# Design review: a minibinder against a Bacteroidota DUF4920 domain-containing protein

The binder covers a mixed surface on its target, a DUF4920 domain-containing protein from Bacteroidota. Strands present tryptophan, methionine and charged side chains, neighbouring loops add a lysine and a histidine, and a helical stretch offers both hydrophobic and acidic residues. The structures and binding outcomes described here all come from computational prediction, and none is a laboratory measurement.

Target sequence, which may be one domain of the protein: MKKIGSIALLALFFASCASTDQMGGSGSEDLGKSYGPIKVDPSKAISVESMLKKYEGKSGEMEVTFEGNLSEVCSKAGCWVNVDKGNGETFMVRFKDHFTIPPDTKVNTGAYLHGVLFRDTISVEMLRHFAEDAGKSPAEIEKITEPKYELGFTADGITLKK

Starting binder, 86 residues: GPLTSMDRLEIMAEEDEAYLEANFAGTELGRRALRIIRRIRELYAILNRLRSPEQRRRYEELIMRTYSYFNKVEDEVMEEAARAAQ

Here is the predicted structure of the unmutated complex.
């Protein structure tokens, strides 16, 4: 075995380390525009799956930076998005102090978001209104007796991926 | 002051209701969309009377969730109309 191979391995190791360190801010080449009062730090972002696992069993607000895909964008005013949980379900992100993103942002755009995750409650009264509006029968509506708990997120920063 | 995104959304809810009433009130799906947008306007009427920041925030969230549901029904209305035109 030639000693040149050992030196080459050492040089590749140093170059790899330097490149990895400089690229530690994942998604920096992916970054499009940022919105909201807080500039999101992509290097702090965790996956939606990891975020939801960390929030499991918690109550109250959890401050977090996460990376996710926008399954819906408010096409009217850009005032909320829905984010894919990875299981076919979504959760709603609203924007602190009513900042907006472009209403024509494409569905499935990736994004980095900073803000607070929380558990939202939809009252029995509102669930019954939704069922009535959907055309459900009185018998179906009477079966709605428990509030529904859903995830909510209030973002103070979002950076769209290109 | 300038209009917030929630103020703009309220204006658009008024426009959405008028559009659906004029064009889609004759279908079951259109009438469902109308019930939902009218619910959104009822929630705005409540929001506009509330003073507590926390209660206002809760109603803004209800409005946003209801509007997200409305958008899905509106898409179905537009798809139904597109199929009928074929």
């Amino acid at each position: 075995m030639k000693k040149i191979g050992s030196i080459a391995l050492l040089a590749l190791f140093f170059a790899s380390c330097a490149s990895t360190d400089q690229m530690g801010g994942s998604g920096s080449e992916d970054l499009g525009k940022s919105y909201g009062p807080i500039k999101v730090d992509p290097s702090k972002a965790i996956s939606v799956e990891s975020m939801l696992k960390k929030y499991e069993g918690k109550s109250g607000e959890m401050e977090v930076t996460f990376e996710g895909n926008l399954s819906e964008v408010c096409s009217k005013a850009g005032c909320w998005v829905n984010v894919d949980k990875g299981n076919g379900e979504t959760f709603m992100v609203r924007f602190k102090d009513h900042f907006t993103i472009p209403p024509d942002t494409k569905v499935n755009t990736g994004a980095y978001l900073h803000g607070v995750l929380f558990r939202d409650t939809i009252s029995v009264e509102m669930l019954r209104h939704f069922a009535e509006d959907a055309g459900k029968s009185p018998a179906e509506i009477e079966k709605i007796t428990e509030p529904k708990y859903e995830l909510g997120f209030t973002a103070d920063g979002i950076t769209l991926k290109k | 002051g300038p209009l917030t995104s929630m103020d703009r959304l309220e204006i658009m809810a008024e426009e959405d209701e008028a559009y659906l009433e004029a064009n889609f009130a004759g279908t079951e799906l259109g009438r469902r969309a109308l019930r939902i947008i009218r619910r959104i306007r009822e929630l705005y009427a409540i929001l506009n009377r509330l003073r507590s920041p926390e209660q206002r925030r809760r109603y803004e969230e209800l409005i946003m969730r209801t509007y997200s549901y409305f958008n899905k029904v509106e898409d179905e209305v537009m798809e139904e109309a597109a199929r009928a035109a074929q």

At the start, the binder's N-terminus and helix 1 meet the target loops at His98 and Lys76. Helix 2 lies against the target's helical stretch, from Met126 to Ala134, while helix 3 crosses the strands at target Trp80, Met92 and Arg94. Each variant is made from the running best, initially this starting design, and replaces it only if predicted binding improves.

## Lys72→Leu

Lys72→Leu reduces predicted binding. The lysine, on binder helix 3, only grazes target Glu72, and the leucine makes no lasting contact. Losing a positive charge near that acid may matter, but so faint a contact is a weak explanation.

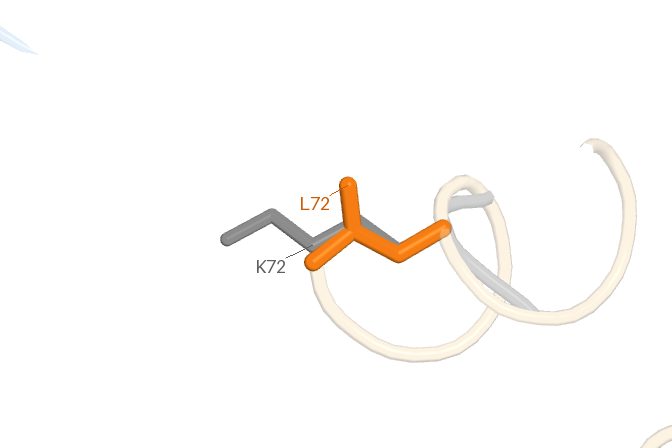
Lys72→Leu, with the old binder overlaid on the new pose, the old side chain gray and the new one orange; target residues, blue in close-ups, are too distant to appear here. Dashes in these pictures mark polar contacts in a single prediction; a bond that most other predictions lack is treated as absent in the text.

## Arg39→Leu

With Arg39→Leu, computed binding goes down. From helix 2, the arginine hydrogen-bonds to target His129 and forms salt bridges with target Glu132 and Asp133. Leucine rests against target Met126 and His129 but can make none of those polar interactions. Hydrophobic contact appears to be a poor substitute for charge pairing on this acidic part of the target helix.

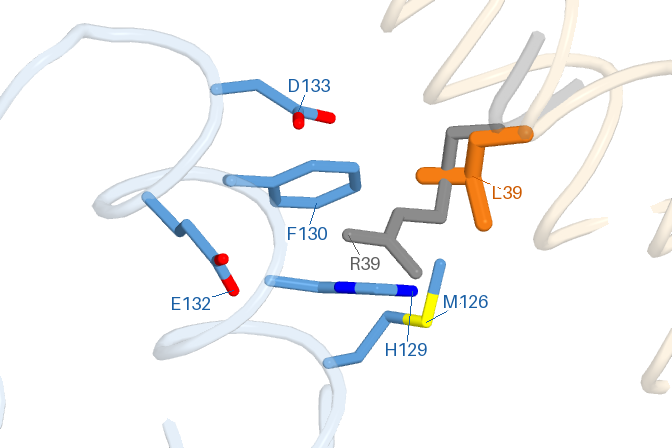
Arg39→Leu beside target Met126, His129, Phe130, Glu132 and Asp133.

## Arg65→Met

Arg65→Met is predicted to be damaging. This helix 3 arginine lies against target Met92, pairs with target Asp120 and Glu150, and hydrogen-bonds to the backbone of target Leu151. Methionine keeps the Met92 contact and reaches target Ile122, but gives up the polar interactions. Binder Arg57 also loses its packing against target Arg94. The charged tip of Arg65 probably contributes more than the added nonpolar contact can repay.

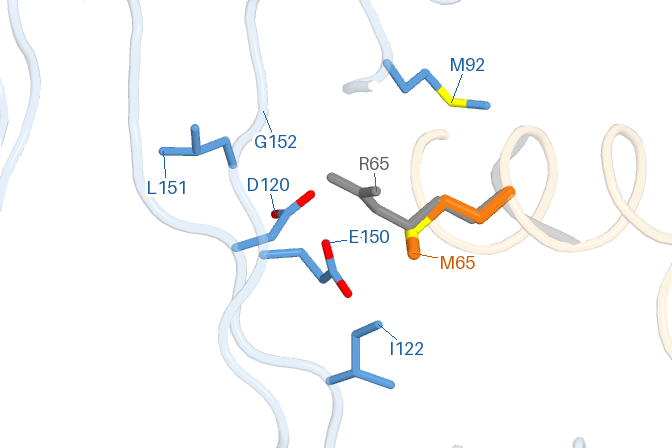
Arg65→Met among target Met92, Asp120, Ile122, Glu150 and Leu151.

## Arg32→Lys + Arg39→Val + Glu61→Asp

Predicted affinity falls with Arg32→Lys + Arg39→Val + Glu61→Asp. On helix 2, Lys32 lacks the arginine's contact with target Ala134, and Val39 touches target His129 without the former hydrogen bond or salt bridges. On helix 3, the shorter Asp61 still pairs with target Arg94 and remains near the like-charged target Asp120, but no longer packs against target Arg94 or Phe118. The binder also shifts on the target. The result agrees with Arg39→Leu, though it cannot be assigned to any one change.

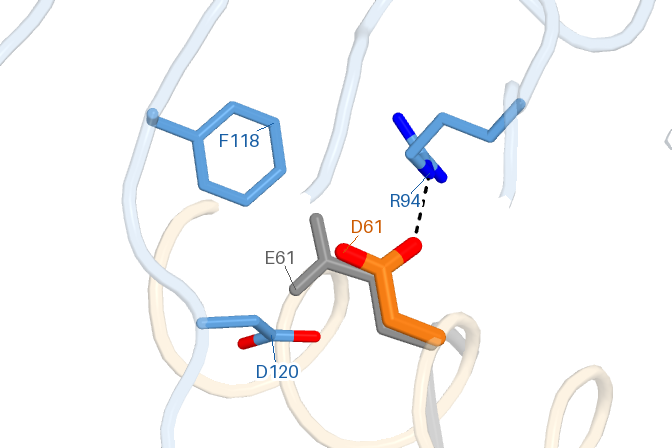
Glu61→Asp with target Arg94, Phe118 and Asp120.

## Leu62→Tyr

Leu62→Tyr greatly improves predicted binding. Leucine at this helix 3 position reaches only target Met126, whereas tyrosine spans target Met126 and Phe130. The larger aromatic side chain plausibly covers this hydrophobic patch more fully, since rings pack well against both methionine and phenylalanine.

Elsewhere, binder Arg32 leaves target Ala134 and takes over from binder Arg35 in hydrogen-bonding to the backbone of target Asp133. Binder Ile36 now meets that aspartate, and binder Leu9 reaches target Ala77. This variant becomes the running best.

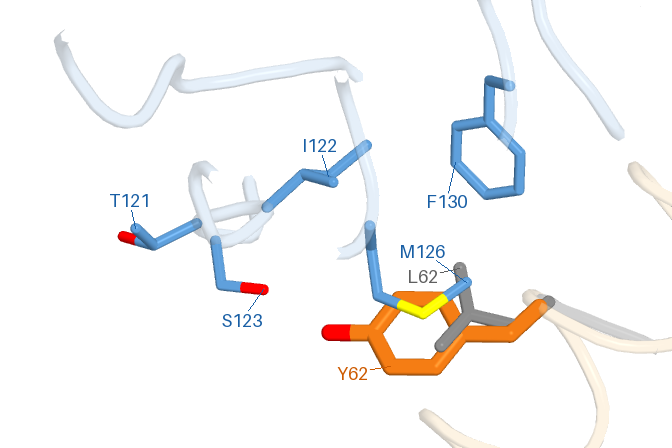
Leu62→Tyr, with the old binder overlaid on the new pose, near target Thr121, Ile122, Ser123, Met126 and Phe130.

## Asp16→Ala + Glu61→Met + Tyr62→Lys

Together, Asp16→Ala + Glu61→Met + Tyr62→Lys lower computed binding. Ala16, on helix 1, gives up a salt bridge to target Lys76. Met61 removes the negative charge near target Asp120 and adds contact with target Met92, while Lys62 keeps target Met126 but loses Phe130. The binder settles differently, and its Leu43 leaves target Met126. Losing the ring at position 62 is a likely contributor, but the changes are not tested separately here. The running best keeps Tyr62.

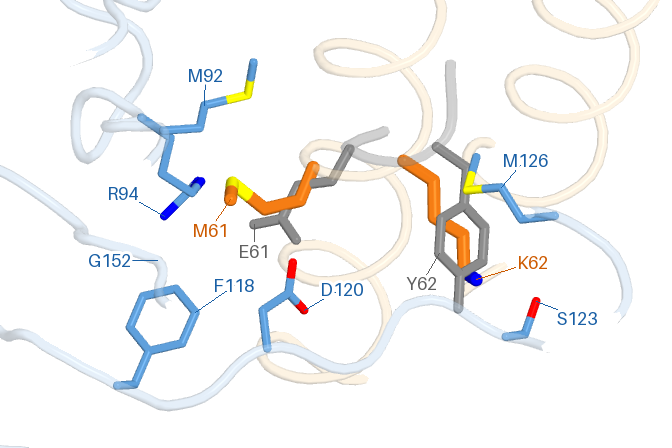
Glu61→Met + Tyr62→Lys with target Met92, Arg94, Phe118, Asp120 and Met126.

## Arg32→Leu + Leu43→Ile + Met64→Ile

Predicted affinity falls sharply with Arg32→Leu + Leu43→Ile + Met64→Ile. In the running best, Arg32 hydrogen-bonds to the backbone of target Asp133, Leu43 leans on target Met126, and Met64 sits against target Trp80, Met92 and Arg94. The variant cannot be placed reliably on the target, so its new contacts are unknown. A β-branched isoleucine may fit the strand surface less well than a flexible methionine, but either helix 2 change could also be responsible.

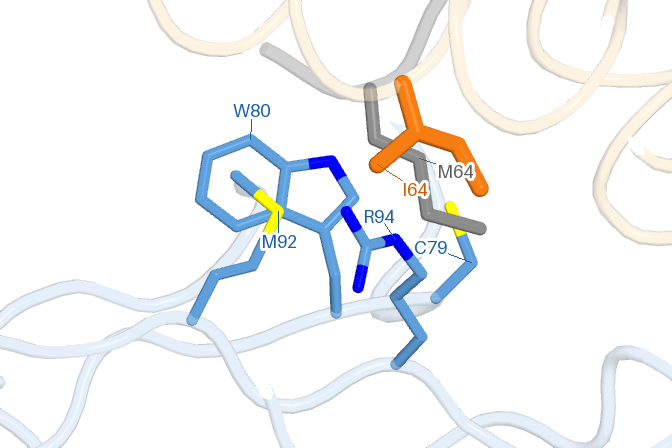
Met64→Ile with target Cys79, Trp80, Met92 and Arg94.

## Glu61→Phe

Glu61→Phe leaves predicted binding essentially unchanged. The binder's glutamate lies against target Arg94, close to the like charge of target Asp120. Phenylalanine keeps the Arg94 contact and adds target Met92 and Ile122. Meanwhile, binder Arg57 gains a backbone hydrogen bond with target Arg94 but loses its packing there and on Phe118, along with its salt bridge to Asp120. Gains and losses may cancel, and the variant is not carried forward.

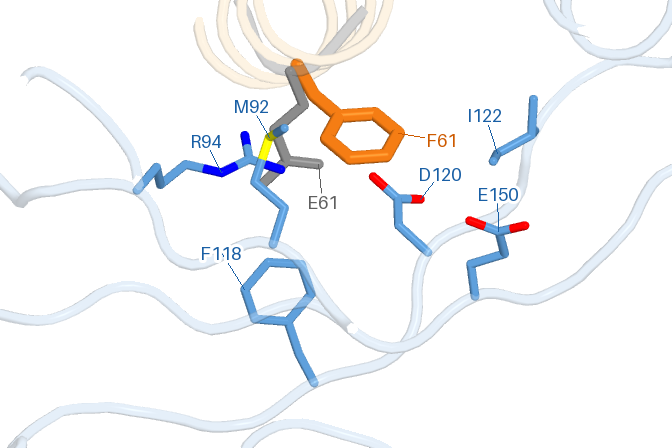
Glu61→Phe among target Met92, Arg94, Phe118, Asp120 and Ile122.

## Glu74→Leu

Computed binding goes down with Glu74→Leu. The glutamate, further along helix 3, forms a salt bridge with target Lys76, which leucine merely brushes. Binder Leu9 also loses contact with target Ala77. An acid at position 74 seems to help hold the binder against this lysine-bearing loop.

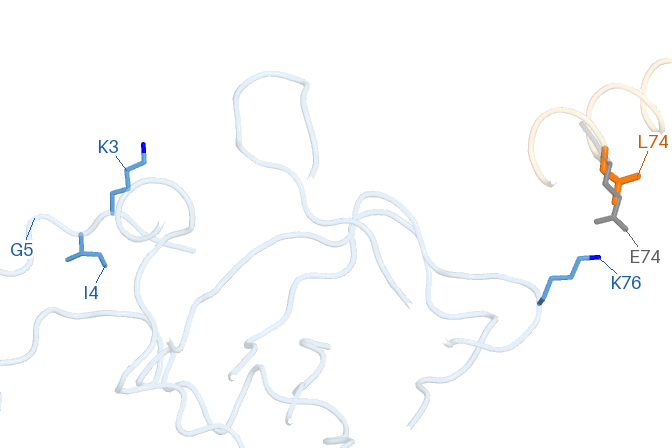
Glu74→Leu with target Lys3, Ile4, Gly5 and Lys76.

## Glu61→Lys

The charge reversal Glu61→Lys reduces predicted binding. Locally it looks attractive, replacing a like-charge approach to target Asp120 with salt bridges to target Asp120 and Glu150. However, binder Tyr62 now engages target Thr121 and Ile122, and both it and binder Tyr69 lose target Phe130. The lost aromatic packing may outweigh the new charge pairs, which shows why a change must be read together with its effects on neighbours.

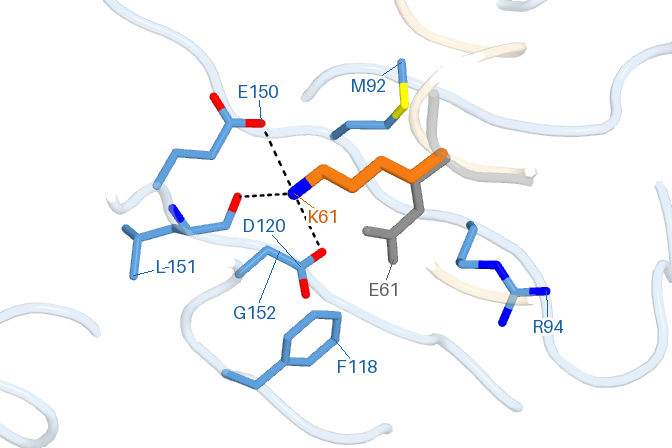
Glu61→Lys near target Met92, Arg94, Phe118, Asp120 and Glu150.

## Met6→Ser + Met12→Tyr + Ser68→Tyr

Met6→Ser + Met12→Tyr + Ser68→Tyr is predicted to be severely damaging. On helix 1, Ser6 loses the methionine's contact with target His98, while Tyr12 stays against target Lys76. On helix 3, Tyr68 keeps target Trp80, adds Met92, and trades a hydrogen bond to target Glu72 for one to Asn82.

The binder moves, with its Thr4 leaving target His98, its Leu9 leaving target Lys76, and its Arg32 losing the hydrogen bond to target Asp133. Extra bulk at position 68 or a weaker hold on His98 could cause this, and the variant cannot distinguish them.

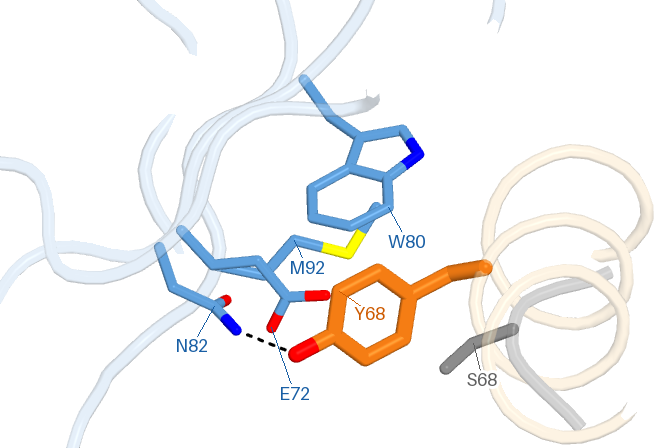
Ser68→Tyr with target Glu72, Trp80, Asn82 and Met92.

## Asp16→Leu + Glu17→Asp + Glu61→Phe

Predicted affinity rises with Asp16→Leu + Glu17→Asp + Glu61→Phe. Leu16 replaces the salt bridge to target Lys76 with a glancing contact, and binder position 17 has no stable target contact before or after. Phe61 again lies against target Met92, Arg94 and Ile122. Binder Arg57 gains a salt bridge to the target's own Glu61 and a backbone hydrogen bond with target Arg94, while binder Glu60 loses its salt bridge to Arg94.

Because Glu61→Phe alone is neutral, the gain seems to need at least one of the helix 1 changes, although their contacts do not show why. All three changes enter the running best.

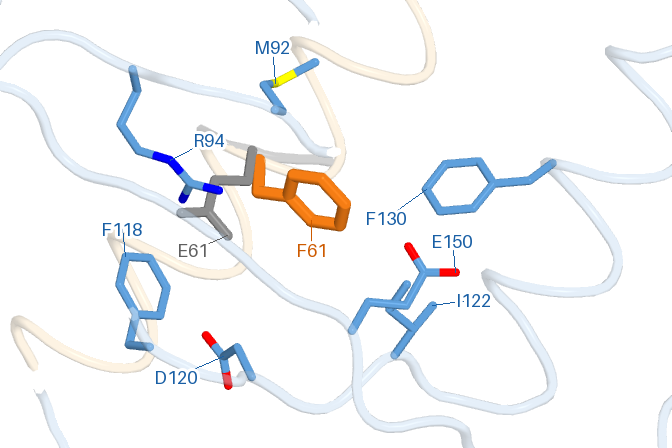
Glu61→Phe with target Met92, Arg94, Asp120, Ile122 and Phe130.

## Thr66→Ser

Thr66→Ser is predicted to be advantageous. The helix 3 threonine only skims target Met126, Phe130 and Asp133, and serine stays in light contact with the first two. Binder Arg57 moves clear of the like-charged target Arg94 but also loses a salt bridge to target Asp120. Removing a methyl group may ease the fit against the target helix, though the contacts give no clear explanation. Ser66 is carried forward in the running best.

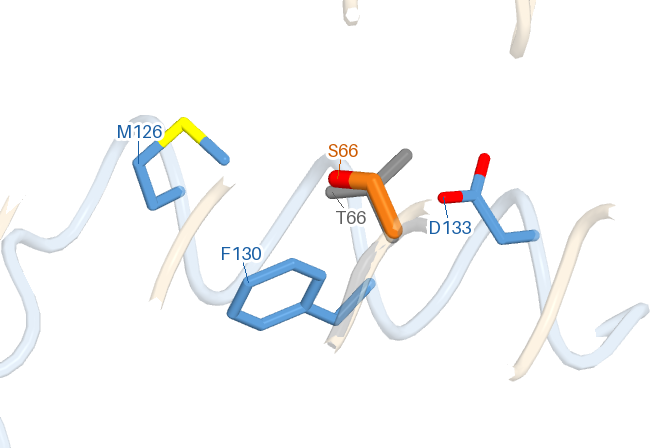
Thr66→Ser beside target Met126, Phe130 and Asp133.

## Glu60→Asp

With Glu60→Asp, computed binding stays about the same. Shortening this helix 3 acid exchanges a hydrogen bond to target His98 for a salt bridge with target Arg94. Binder Arg57 regains target Asp120 and binder Met64 reaches target Cys79, while binder Arg58 leaves target Thr121. Either acid apparently finds a useful partner, and the running best keeps Glu60.

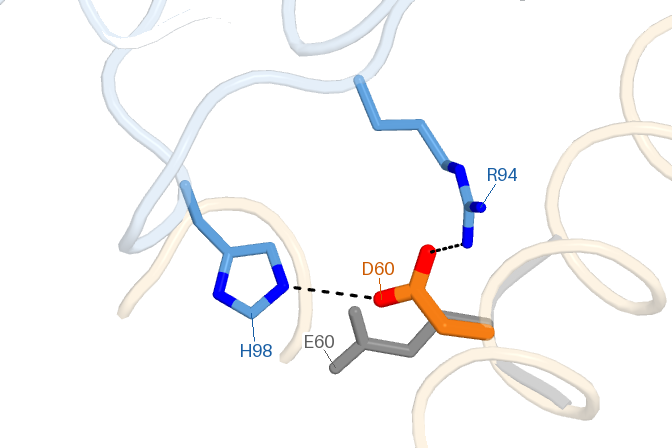
Glu60→Asp with target Arg94 and His98.

## Tyr69→Met

Predicted binding is reduced by Tyr69→Met. The tyrosine extends from helix 3 over target Phe130, Asp133 and Ala134, whereas methionine finds no lasting contact. Binder Arg58 also loses target Thr121. A broad, rigid ring probably covers this end of the target helix better than a flexible chain, and Tyr69 stays.

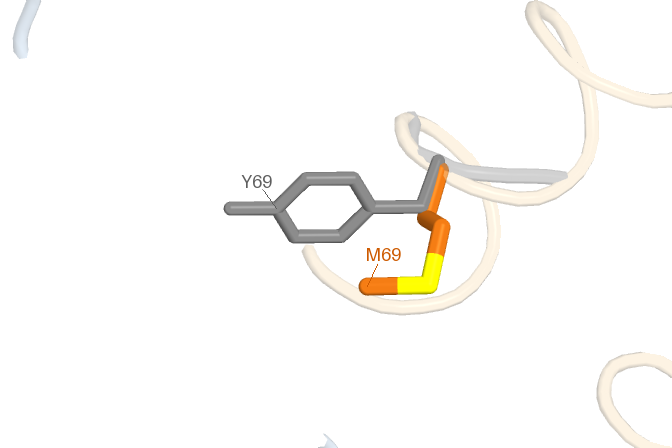
Tyr69→Met, with the old binder overlaid on the new pose and no target residue near enough to be drawn.

## The final design

The overall best carries Asp16→Leu + Glu17→Asp + Glu61→Phe + Leu62→Tyr + Thr66→Ser. Its predicted binding is greatly improved over the start, and its interface is modelled with confidence.

Final sequence: GPLTSMDRLEIMAEELDAYLEANFAGTELGRRALRIIRRIRELYAILNRLRSPEQRRRYEFYIMRSYSYFNKVEDEVMEEAARAAQ

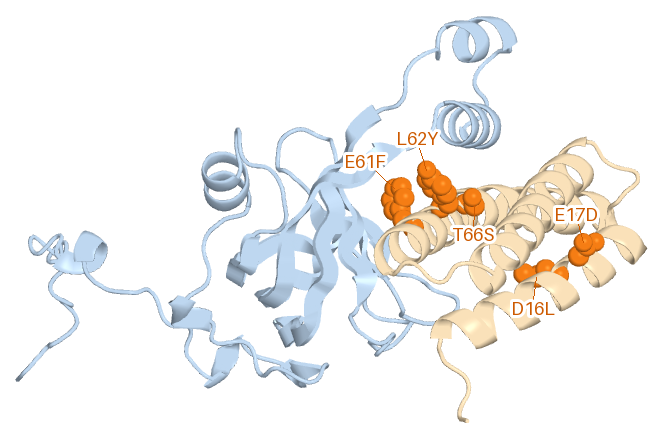
The whole final complex, with the target pale blue, the binder pale orange and the side chains that differ from the start as orange spheres.

## What this target wants from a binder

The predictions favor aromatic side chains against the target helix around Met126 and Phe130. Binder Tyr62 gives the clearest single gain, and Tyr69 outperforms methionine. Between them, serine is preferred to threonine at position 66. Over the target strands, the best design places Phe61 and Met64 against Met92 and Arg94, and a small Ser68 against Trp80. Evidence for these is less direct: Phe61 is neutral alone, and positions 64 and 68 change only in combinations.

Around this hydrophobic centre, the predictions favor complementary charges: binder Arg39 for target Asp133, Arg65 for target Glu150, Lys72 for target Glu72, and Glu74 for target Lys76. Either acid is tolerated at binder position 60, and the salt bridge from position 16 appears dispensable in the final combination.

The models argue against replacing binder Arg39, Arg65, Lys72 or Glu74 with hydrophobic residues, putting lysine at position 61, or giving up ring contacts with target Phe130. The largest predicted losses come from changing binder positions 32, 43 and 64 together, or 6, 12 and 68 together, so these are best kept or explored one at a time.